The starting design was an antibody Fv modelled against a thioredoxin family protein from Sinorhizobium, and it sat mostly on its light chain.

Target: MPLMRVGTSNFQKEVLKSAEPVIAIFSTEGCGPCERIETDLERMATELAGKAKVVKIDIVETPELAEQYGVCALPTLAIFKDGDLIDIMVGAQPGLRSWILLFKQRRTQGDHDSKGAPHS

Starting design: VH: QVQLVQSGAEMKKPGSSVKVSCKASGGSISKYVIDWVRQAPGQGLEWMGGILPRLDRTKYAEKFQGRLTITADRATNTAYMELSSLRFEDTAIYYCARLPGADTEDDNTNYWGQGTLVTVSS VL: DIVMTQSPLSLPVTPGEPASISCRSNQSPNEYIEYMFFNWYLQRPGQSPQVLIYFISLRFPGVPDRFSGSGSGTDFTLKISRVEAEDVGVYYCMQMSPDPNTFGPGTKVDIK

Predicted structure:
């Protein structure tokens, strides 16, 4: 299954306001390292269904997102949780699968803040 | 439209420090990487470092690590560079700039500040 | 260390004729990373630099179509299909990288 594509029009809904953690890959056509890992990422998206989303952001189609996150080499992968960017990896480095799966162990500021005050 | 406006020229002695400001007008600096580039008299462009204010991340060219500090103040929409332990060879025009990666649509064609001349002499 | 070279370093031109500037990086792509963020800048006499080409081949808004960029891997080229008097100045290539961004040494283009 192809990765869900994300651009300016759906970034807030599909990434920042997602109920699940989101792994975003910044890529473009003609990127050799991007092509090499795309099938693995599609497989991981299927494996993680219901636990995390894996989305693709094409930097030529949506350059403003690439600039907002300082993308300067391809691929660049970012992990979002509860609307926060929690990690970035530049390049399709060895150990990418393990790095992606670490999202389960990360805590966000929202976890701490959400314990502020029960109402009632 | 965003414009980058830098502080004025400075005369400095060797061993001192200089702090150059770069204020964005018409828009927010937190949206972009802001880079610092210098040009010594008669020489080419030399990238010094940059900041991505959104992630509070800086990068420095190796030759400037230890004496260059780049910061950004989002409340005043201003980026700064401070270069310490000045030498005669630090005499240059210092520019702040947006160095576009994949950004295609910005309405500001003037992505570079006007430059700040820093002269180091005894 | 990233090293950029440009050729030629000085380029006398005749208005109306084509011009070509080469740039080479010692930073090669590998099986993990592609470095596609490669720009060209023009600095006219007495002015701040301006961007001409970004992402290898994309013209910045307002740049005339006589300017074109191409290249891949470590070799990149800026072409001017027909030089005009206003094109004089120093042309710099630049590569963005997770390591330092790096400018080339510049190519001075003058009317001969």
């Amino acid at each position: 299954m192809p990765l869900m594509r994300v651009g300016t029009s759906n970034f807030q809904k599909e990434v920042l306001k997602s109920a699940e953690p989101v792994i975003a890959i910044f890529s473009t056509e003609g990127c050799g390292p991007c092509e090499r890992i795309e099938t693995d990422l599609e497989r991981m998206a299927t494996e993680l269904a219901g636990k995390a989303k894996v989305v693709k952001i094409d930097i030529v189609e949506t350059p403003e997102l690439a600039e907002q996150y300082g993308v300067c080499a391809l691929p660049t992968l970012a992990i979002f949780k509860d609307g926060d960017l929690i990690d970035i990896m530049v390049g399709a480095q060895p150990g990418l699968r393990s790095w992606i799966l670490l999202f389960k162990q990360r805590r966000t500021q929202g976890d701490h803040d959400s314990k502020g005050a029960p109402h009632s | 439209q965003v414009q980058l406006v830098q502080s004025g020229a400075e005369m400095k002695k060797p061993g001192s420090s200089v702090k150059v400001s770069c204020k964005a007008s018409g828009g927010s600096i937190s949206k972009y990487v802001i880079d610092w580039v210098r040009q010594a008299p008669g020489q080419g462009l030399e990238w010094m470092g940059g900041i991505l204010p959104r992630l509070d991340r800086t990068k420095y060219a190796e030759k400037f690590q230890g004496r260059l500090t780049i910061t950004a103040d989002r409340a005043t929409n201003t980026a700064y560079m401070e270069l310490s332990s000045l030498r005669f060879e630090d005499t240059a025009i210092y520019y702040c700039a947006r160095l576009p990666g994949a950004d295609t649509e910005d309405d500001n064609t003037n992505y570079w500040g006007q430059g700040t001349l820093v002269t180091v002499s005894s | 260390d990233i090293v950029m070279t440009q050729s030629p370093l000085s380029l006398p031109v005749t208005p109306g004729e084509p011009a070509s500037i080469s740039c080479r990086s010692n930073q090669s792509p590998n099986e993990y990373i592609e470095y596609m963020f490669f720009n060209w800048y023009l600095q006219r006499p007495g002015q701040s630099p301006q961007v001409l080409i970004y992402f290898i081949s994309l013209r910045f808004p307002g740049v005339p179509d006589r300017f074109s960029g191409s290249g891949s891997g470590t070799d990149f080229t800026l072409k001017i299909s027909r030089v005009e008097a206003e094109d004089v100045g120093v042309y710099y290539c630049m590569q963005m990288s997770p390591d330092p961004n790096t400018f080339g040494p510049g190519t001075k283009v003058d009317i001969k």

Residues marked HC or LC belong to the antibody's heavy or light chain, each numbered sequentially; all others are the target's. CDR-L1 lay across the loops around Pro33, Cys72 and Ala92, while HC Leu55 rested on Leu85. All structures and binding changes here came from computation, not measurement. Each candidate was built on, and compared with, the best design so far, called the reference.

The first candidate had isoleucine in place of HC Lys31, which grazed Gln68, and lysine in place of LC Glu31, which made a backbone hydrogen bond to Arg36. Introducing these edits was predicted to lower binding sharply. No reliable pose emerged; a positive charge near Arg36 may have been unwelcome.

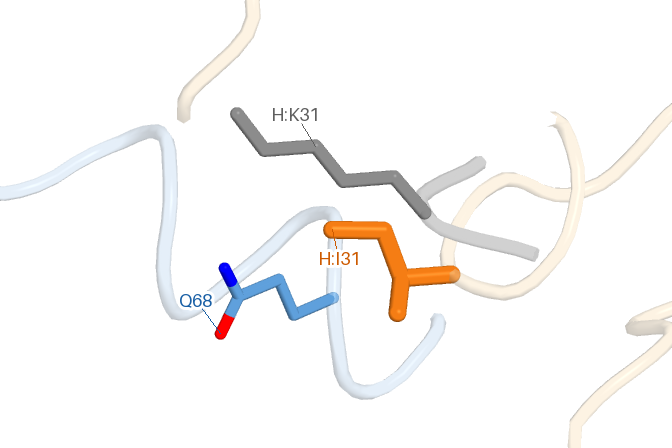
Isoleucine in place of HC Lys31 near Gln68, overlaid on the earlier pose, with old side chains gray, new ones orange and target residues blue. Here and below, any dashes link polar atoms that lie close in one sampled model; the description keeps to bonds found in a majority of the models.

Next came tyrosine in place of HC Pro100, which had no stable contact, and isoleucine in place of LC Phe55, which lay against Ile59 and Val60. This variant was predicted to be a far better binder and became the reference. The tyrosine packed against Glu67, Gly70 and Val71 and hydrogen-bonded to the backbone of the latter two, while LC Ile55 kept only Ile59. The pose shifted, adding hydrogen bonds from HC Val33 to Glu67 and HC Arg54 to Tyr69. Greater heavy-chain involvement probably outweighed the light-chain contacts lost.

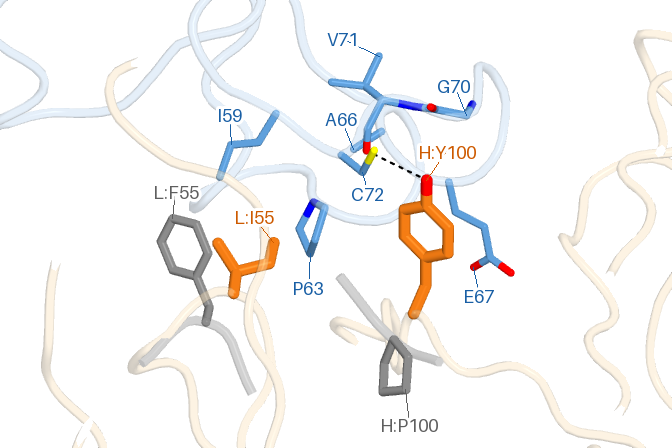
Tyrosine in place of HC Pro100 and isoleucine in place of LC Phe55, with Ile59, Glu67, Gly70 and Val71.

Glutamate in place of HC Arg98, the salt-bridge partner of Glu67, was paired with asparagine in place of HC Ala102, which sat on Pro63. After these edits, the binder was expected to bind much more loosely. It could not be placed with confidence, plausibly because attraction to Glu67 had become repulsion.

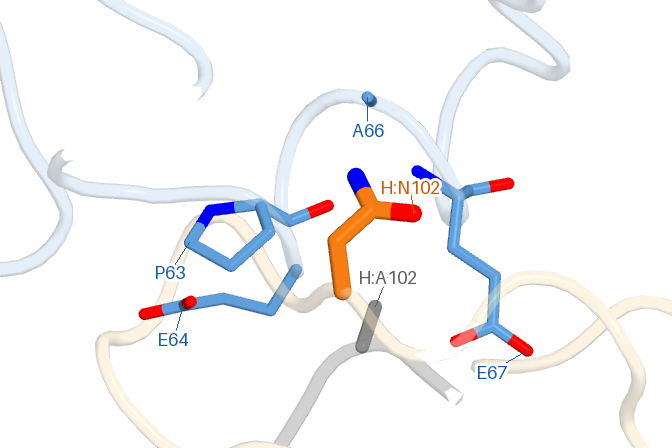
Asparagine in place of HC Ala102, overlaid on the earlier pose near Pro63 and Glu67.

Another candidate put valine in place of HC Tyr32, which touched Glu67, and lysine in place of HC Tyr100, which spanned Glu67, Gly70 and Val71. Predicted binding was severely impaired. The valine still reached Glu67, but the lysine only brushed it, suggesting that an opposite charge could not replace the ring and its hydrogen bonds.

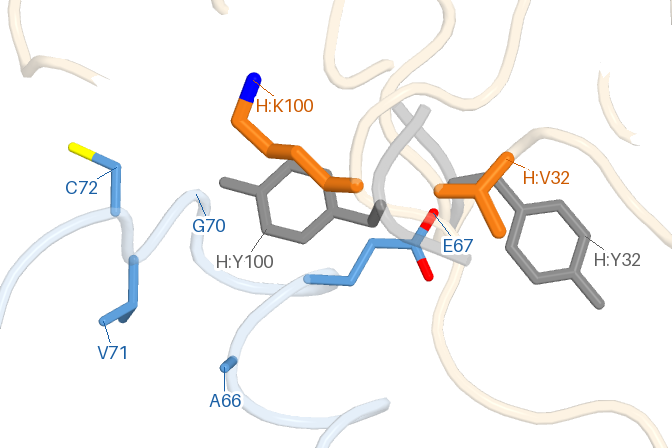
Valine in place of HC Tyr32 and lysine in place of HC Tyr100, with Glu67, Gly70 and Val71.

Aspartate was then tried in place of both HC Tyr100, on that same patch, and HC Thr104, which grazed Glu64. The pair was predicted to lower binding greatly. HC Asp100 kept only Glu67, and HC Asp104 had no lasting contact. Two acids probably suited this glutamate-bearing helix poorly.

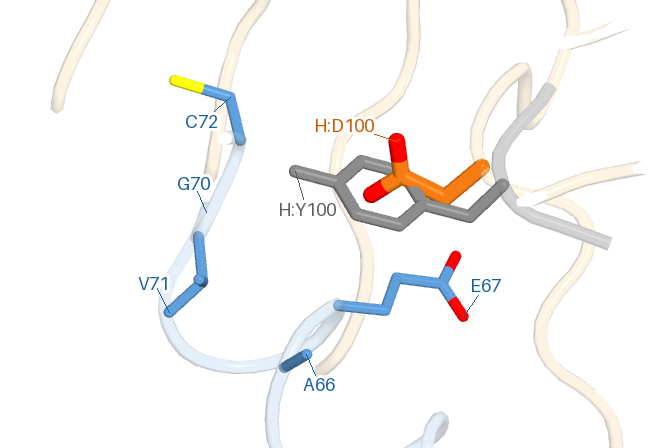
Aspartate in place of HC Tyr100, with Glu67, Gly70 and Val71.

Serine in place of HC Arg54, which touched Gln68 and hydrogen-bonded to Tyr69, came with proline in place of HC Tyr100, the contact for Gly70 and Val71. The variant was modelled as a far worse binder. Both new residues merely skimmed the target, the pose moved, and HC Tyr32 and HC Val33 left Glu67. The heavy chain seemed to have lost its hold on the helix.

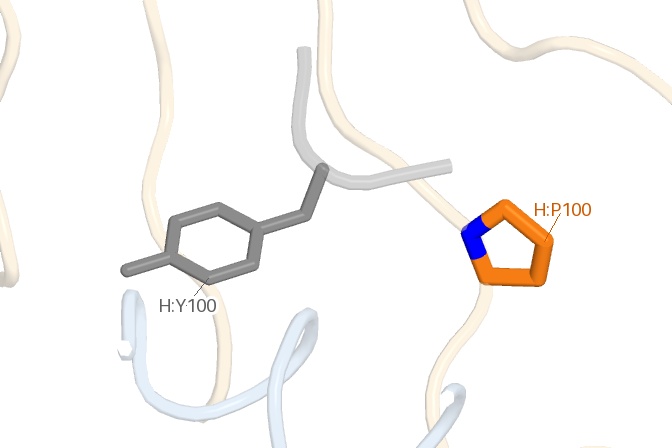
Proline in place of HC Tyr100, with the old binder overlaid on the new pose and no target residue close enough to draw.

The following candidate had histidine in place of HC Arg54, beside Gln68 and Tyr69, and lysine in place of HC Leu55, which lay on Tyr69 and Leu85. It was expected to bind more loosely. In a shifted pose, the histidine packed against Tyr69 and Leu85 without arginine's hydrogen bond, and the lysine found no steady partner. A charged side chain likely fitted leucine's hydrophobic spot badly.

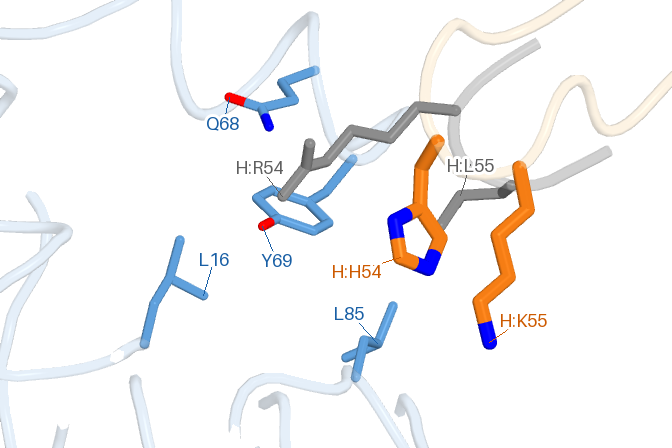
Histidine in place of HC Arg54 and lysine in place of HC Leu55, with Gln68, Tyr69 and Leu85.

Valine in place of HC Thr104, at the edge of Glu64, accompanied tryptophan in place of LC Phe37, which touched Ile59, Ala66, Val71, Cys72 and Leu74. Predicted binding improved, making this the reference. The valine only grazed Pro63. The tryptophan reached Pro63 and kept Ile59, Ala66 and Cys72, though it lost a backbone hydrogen bond to Cys72, and LC Glu31 regained its bond to Arg36. Added hydrophobic surface may have helped, but neither edit could be credited alone.

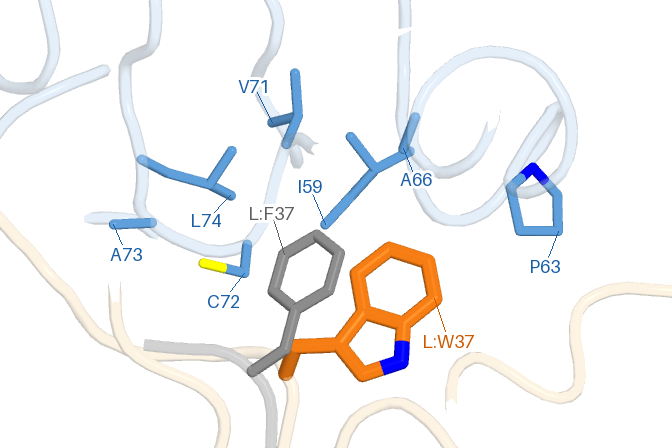
Tryptophan in place of LC Phe37, with Ile59, Pro63, Ala66 and Cys72.

Then came glutamate in place of LC Ile55, which rested on Ile59, and alanine in place of LC Ser97, which brushed Cys72. Introducing them was predicted to lower binding steeply. There was no dependable pose, perhaps because a charge had been pressed against hydrophobic Ile59.

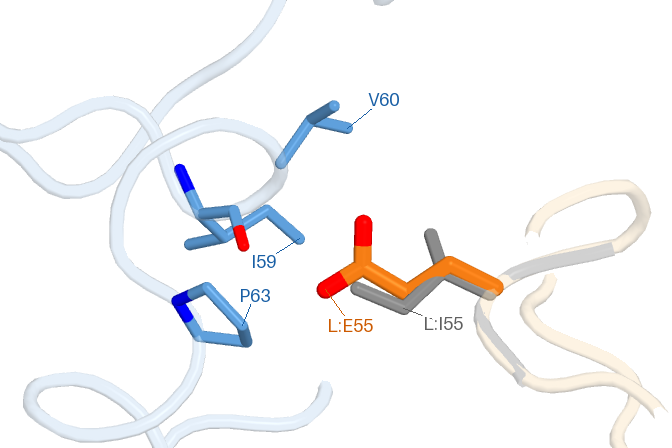
Glutamate in place of LC Ile55, overlaid on the earlier pose near Ile59, Val60 and Pro63.

Valine in place of LC Ile33, which touched Ala73 and Gly91, was combined with phenylalanine in place of LC Trp37, which covered Ile59, Pro63, Ala66 and Cys72. This was predicted to be a worse binder than the reference. The valine traded Gly91 for Val90, while the phenylalanine left Pro63, gained Val71, Ala73 and Leu74, and restored the bond to Cys72. LC Glu31 lost Arg36, but the contacts gave no clear explanation.

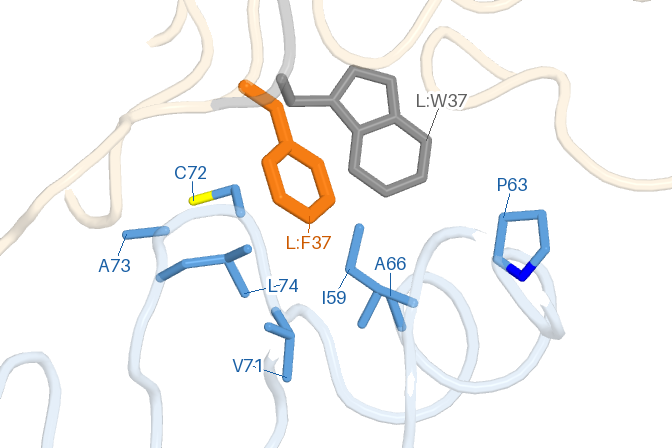
Phenylalanine in place of LC Trp37, with Ile59, Pro63, Val71, Cys72 and Leu74.

One candidate used isoleucine in place of HC Leu55, on Tyr69 and Leu85, and phenylalanine in place of LC Tyr54, a framework residue on Pro63. It was expected to bind about as before, and the reference stayed. Both residues kept their partners, suggesting that similar hydrophobic bulk sufficed and the hydroxyl was dispensable.

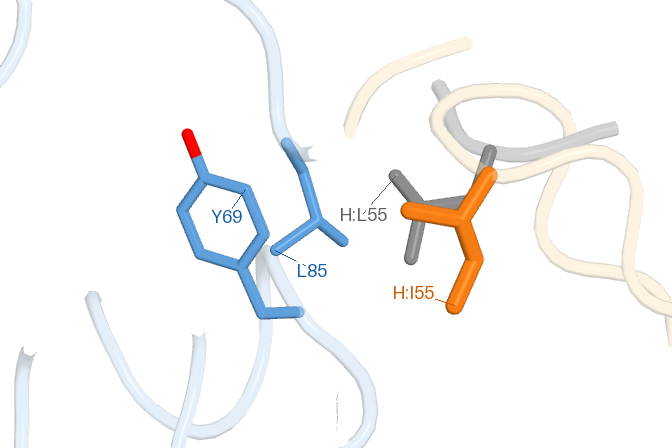
Isoleucine in place of HC Leu55, with Tyr69 and Leu85.

Lysine went in place of both LC Tyr32, which lay over Ala92 and Pro94, and LC Tyr54, against Pro63. Modelled binding was impaired. LC Lys32 retained its packing and backbone hydrogen bond with Ala92 but lost Pro94, and LC Lys54 hardly reached Pro63. Aromatic rings often stack well on prolines, which probably explained the cost.

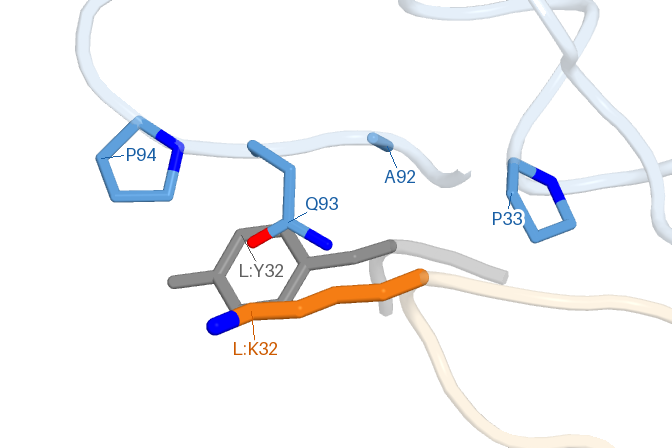
Lysine in place of LC Tyr32, with Ala92 and Pro94.

Alanine was tried in place of both HC Leu55, on Tyr69 and Leu85, and LC Tyr35, on Ala73. These edits were predicted to lower binding. HC Ala55 lost its contacts and LC Ala35 just grazed Cys72, so a methyl group was apparently too short.

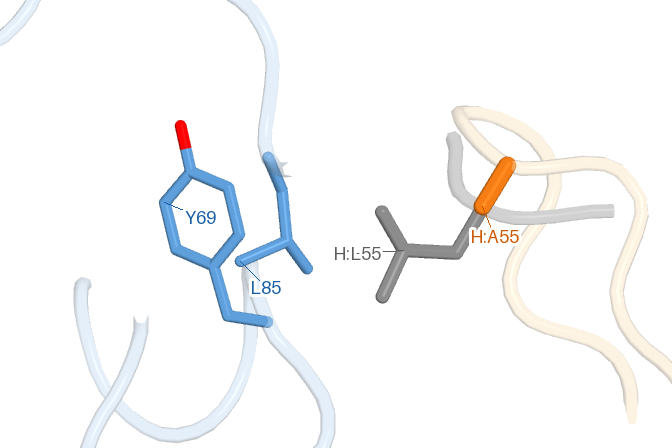
Alanine in place of HC Leu55, with Tyr69 and Leu85.

Serine in place of HC Leu52, which packed against Gln68 and Tyr69, joined isoleucine in place of HC Tyr100, over Glu67, Gly70 and Val71. The variant was computed to be a much worse binder. The serine made no stable contact and the isoleucine touched only Glu67. Hydrophobicity alone seemed a poor substitute for tyrosine's reach and hydrogen bonding.

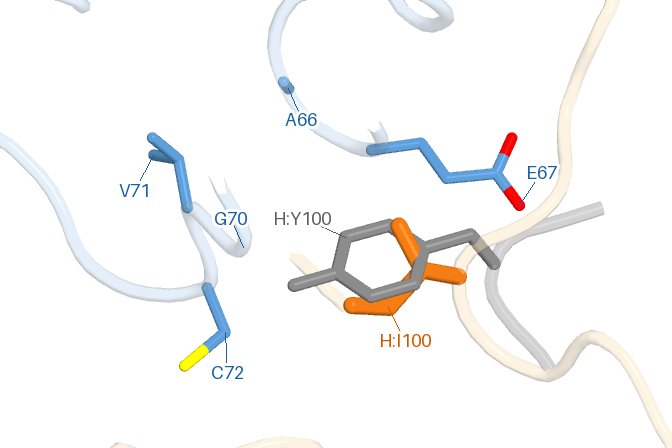
Isoleucine in place of HC Tyr100, with Glu67, Gly70 and Val71.

Proline in place of HC Tyr100, on that patch again, was paired with valine in place of LC Ile33, on Ala73 and Gly91. Afterwards the binder was expected to bind far more loosely. The proline disengaged, the valine made only glancing contacts, and HC Val33 and HC Leu52 let go of the helix. The tyrosine may have been holding its neighbours in position.

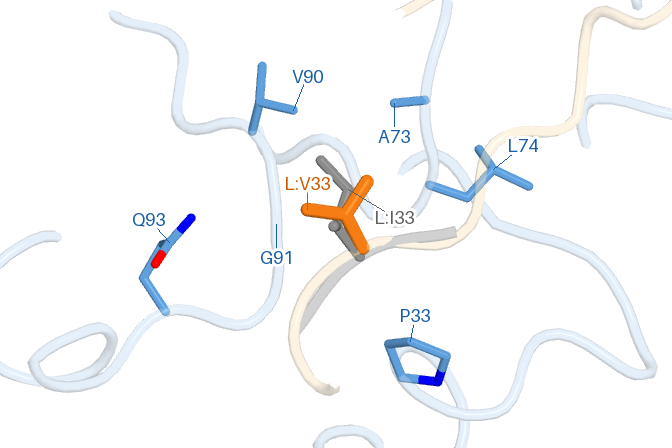
Valine in place of LC Ile33, with Ala73, Val90 and Gly91.

Tyrosine in place of LC Met36, which touched Thr28, Cys31 and Leu74, came with phenylalanine in place of LC Trp37, on Ile59, Pro63, Ala66 and Cys72. Predicted binding improved, and this became the reference. The tyrosine kept methionine's partners, the phenylalanine exchanged Pro63 for Val71, and LC Pro98 gained Cys72, although HC Tyr100 lost its bond to Gly70. A rigid ring at LC position 36 may have fitted more snugly. Phenylalanine had now appeared in both a predicted loss and a gain, so its value probably depended on its neighbours.

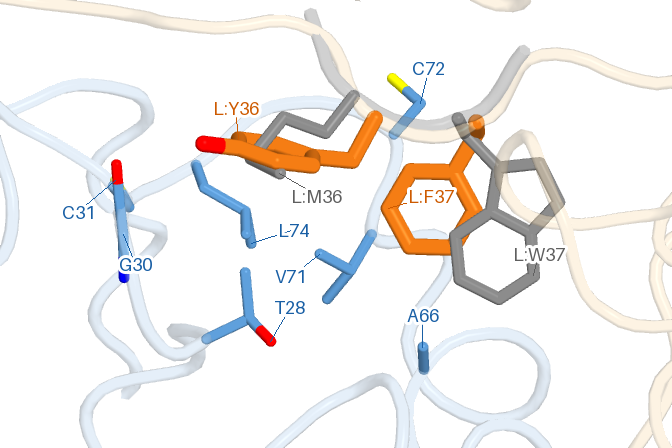
Tyrosine in place of LC Met36 and phenylalanine in place of LC Trp37, with Thr28, Cys31, Val71 and Leu74.

Valine in place of LC Tyr35, on Ala73, was tried with isoleucine in place of LC Ser97, which brushed Cys72. Introducing them was predicted to lower binding. The valine lost contact and the isoleucine still only skimmed Cys72. Like alanine, valine was probably too short to reach Ala73.

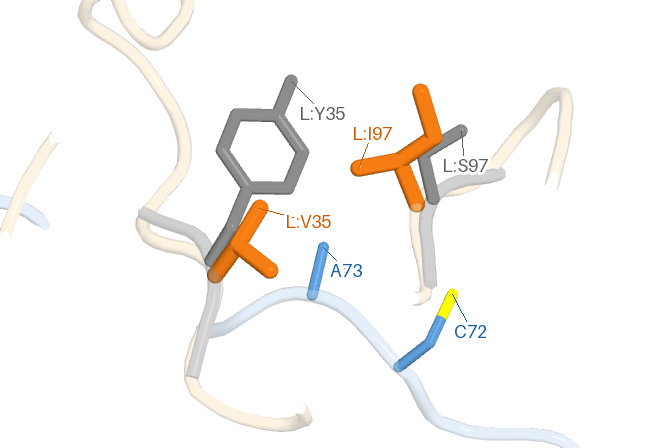
Valine in place of LC Tyr35 and isoleucine in place of LC Ser97, with Cys72 and Ala73.

The best design overall carried HC Tyr100, HC Val104, LC Tyr36 and LC Ile55, with LC Phe37 restored. It had a confidently modelled interface and was predicted to bind far better than the start.

Final design: VH: QVQLVQSGAEMKKPGSSVKVSCKASGGSISKYVIDWVRQAPGQGLEWMGGILPRLDRTKYAEKFQGRLTITADRATNTAYMELSSLRFEDTAIYYCARLYGADVEDDNTNYWGQGTLVTVSS VL: DIVMTQSPLSLPVTPGEPASISCRSNQSPNEYIEYYFFNWYLQRPGQSPQVLIYIISLRFPGVPDRFSGSGSGTDFTLKISRVEAEDVGVYYCMQMSPDPNTFGPGTKVDIK

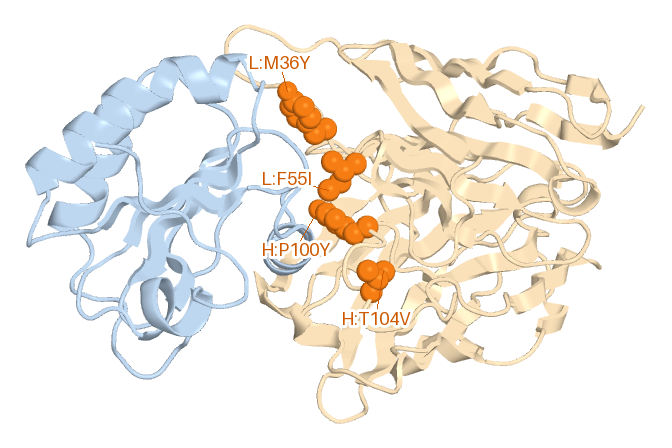
The final complex, with the target pale blue, the binder pale orange and side chains that differ from the start as orange spheres.

Because edits came in pairs, preferences at single positions remained inferences. The predictions favored engaging the Pro63 to Tyr69 helix and the adjoining loops together. On the heavy chain, that meant tyrosine at 100 to reach the Val71 backbone, arginine at 98 for Glu67, arginine at 54 and leucine at 52 for Tyr69, and leucine or isoleucine at 55 for Tyr69 and Leu85.

On the light chain, they favored aromatic rings at 32 and 54 against prolines, tyrosines at 35 and 36, phenylalanine or tryptophan at 37, and isoleucines at 33 and 55, with CDR-L1 backbone hydrogen bonds to Leu74 and Ala92. They disfavored acids near Glu64 and Glu67, lysine near Arg36, charges on hydrophobic patches, and shortening side chains that already reached the target.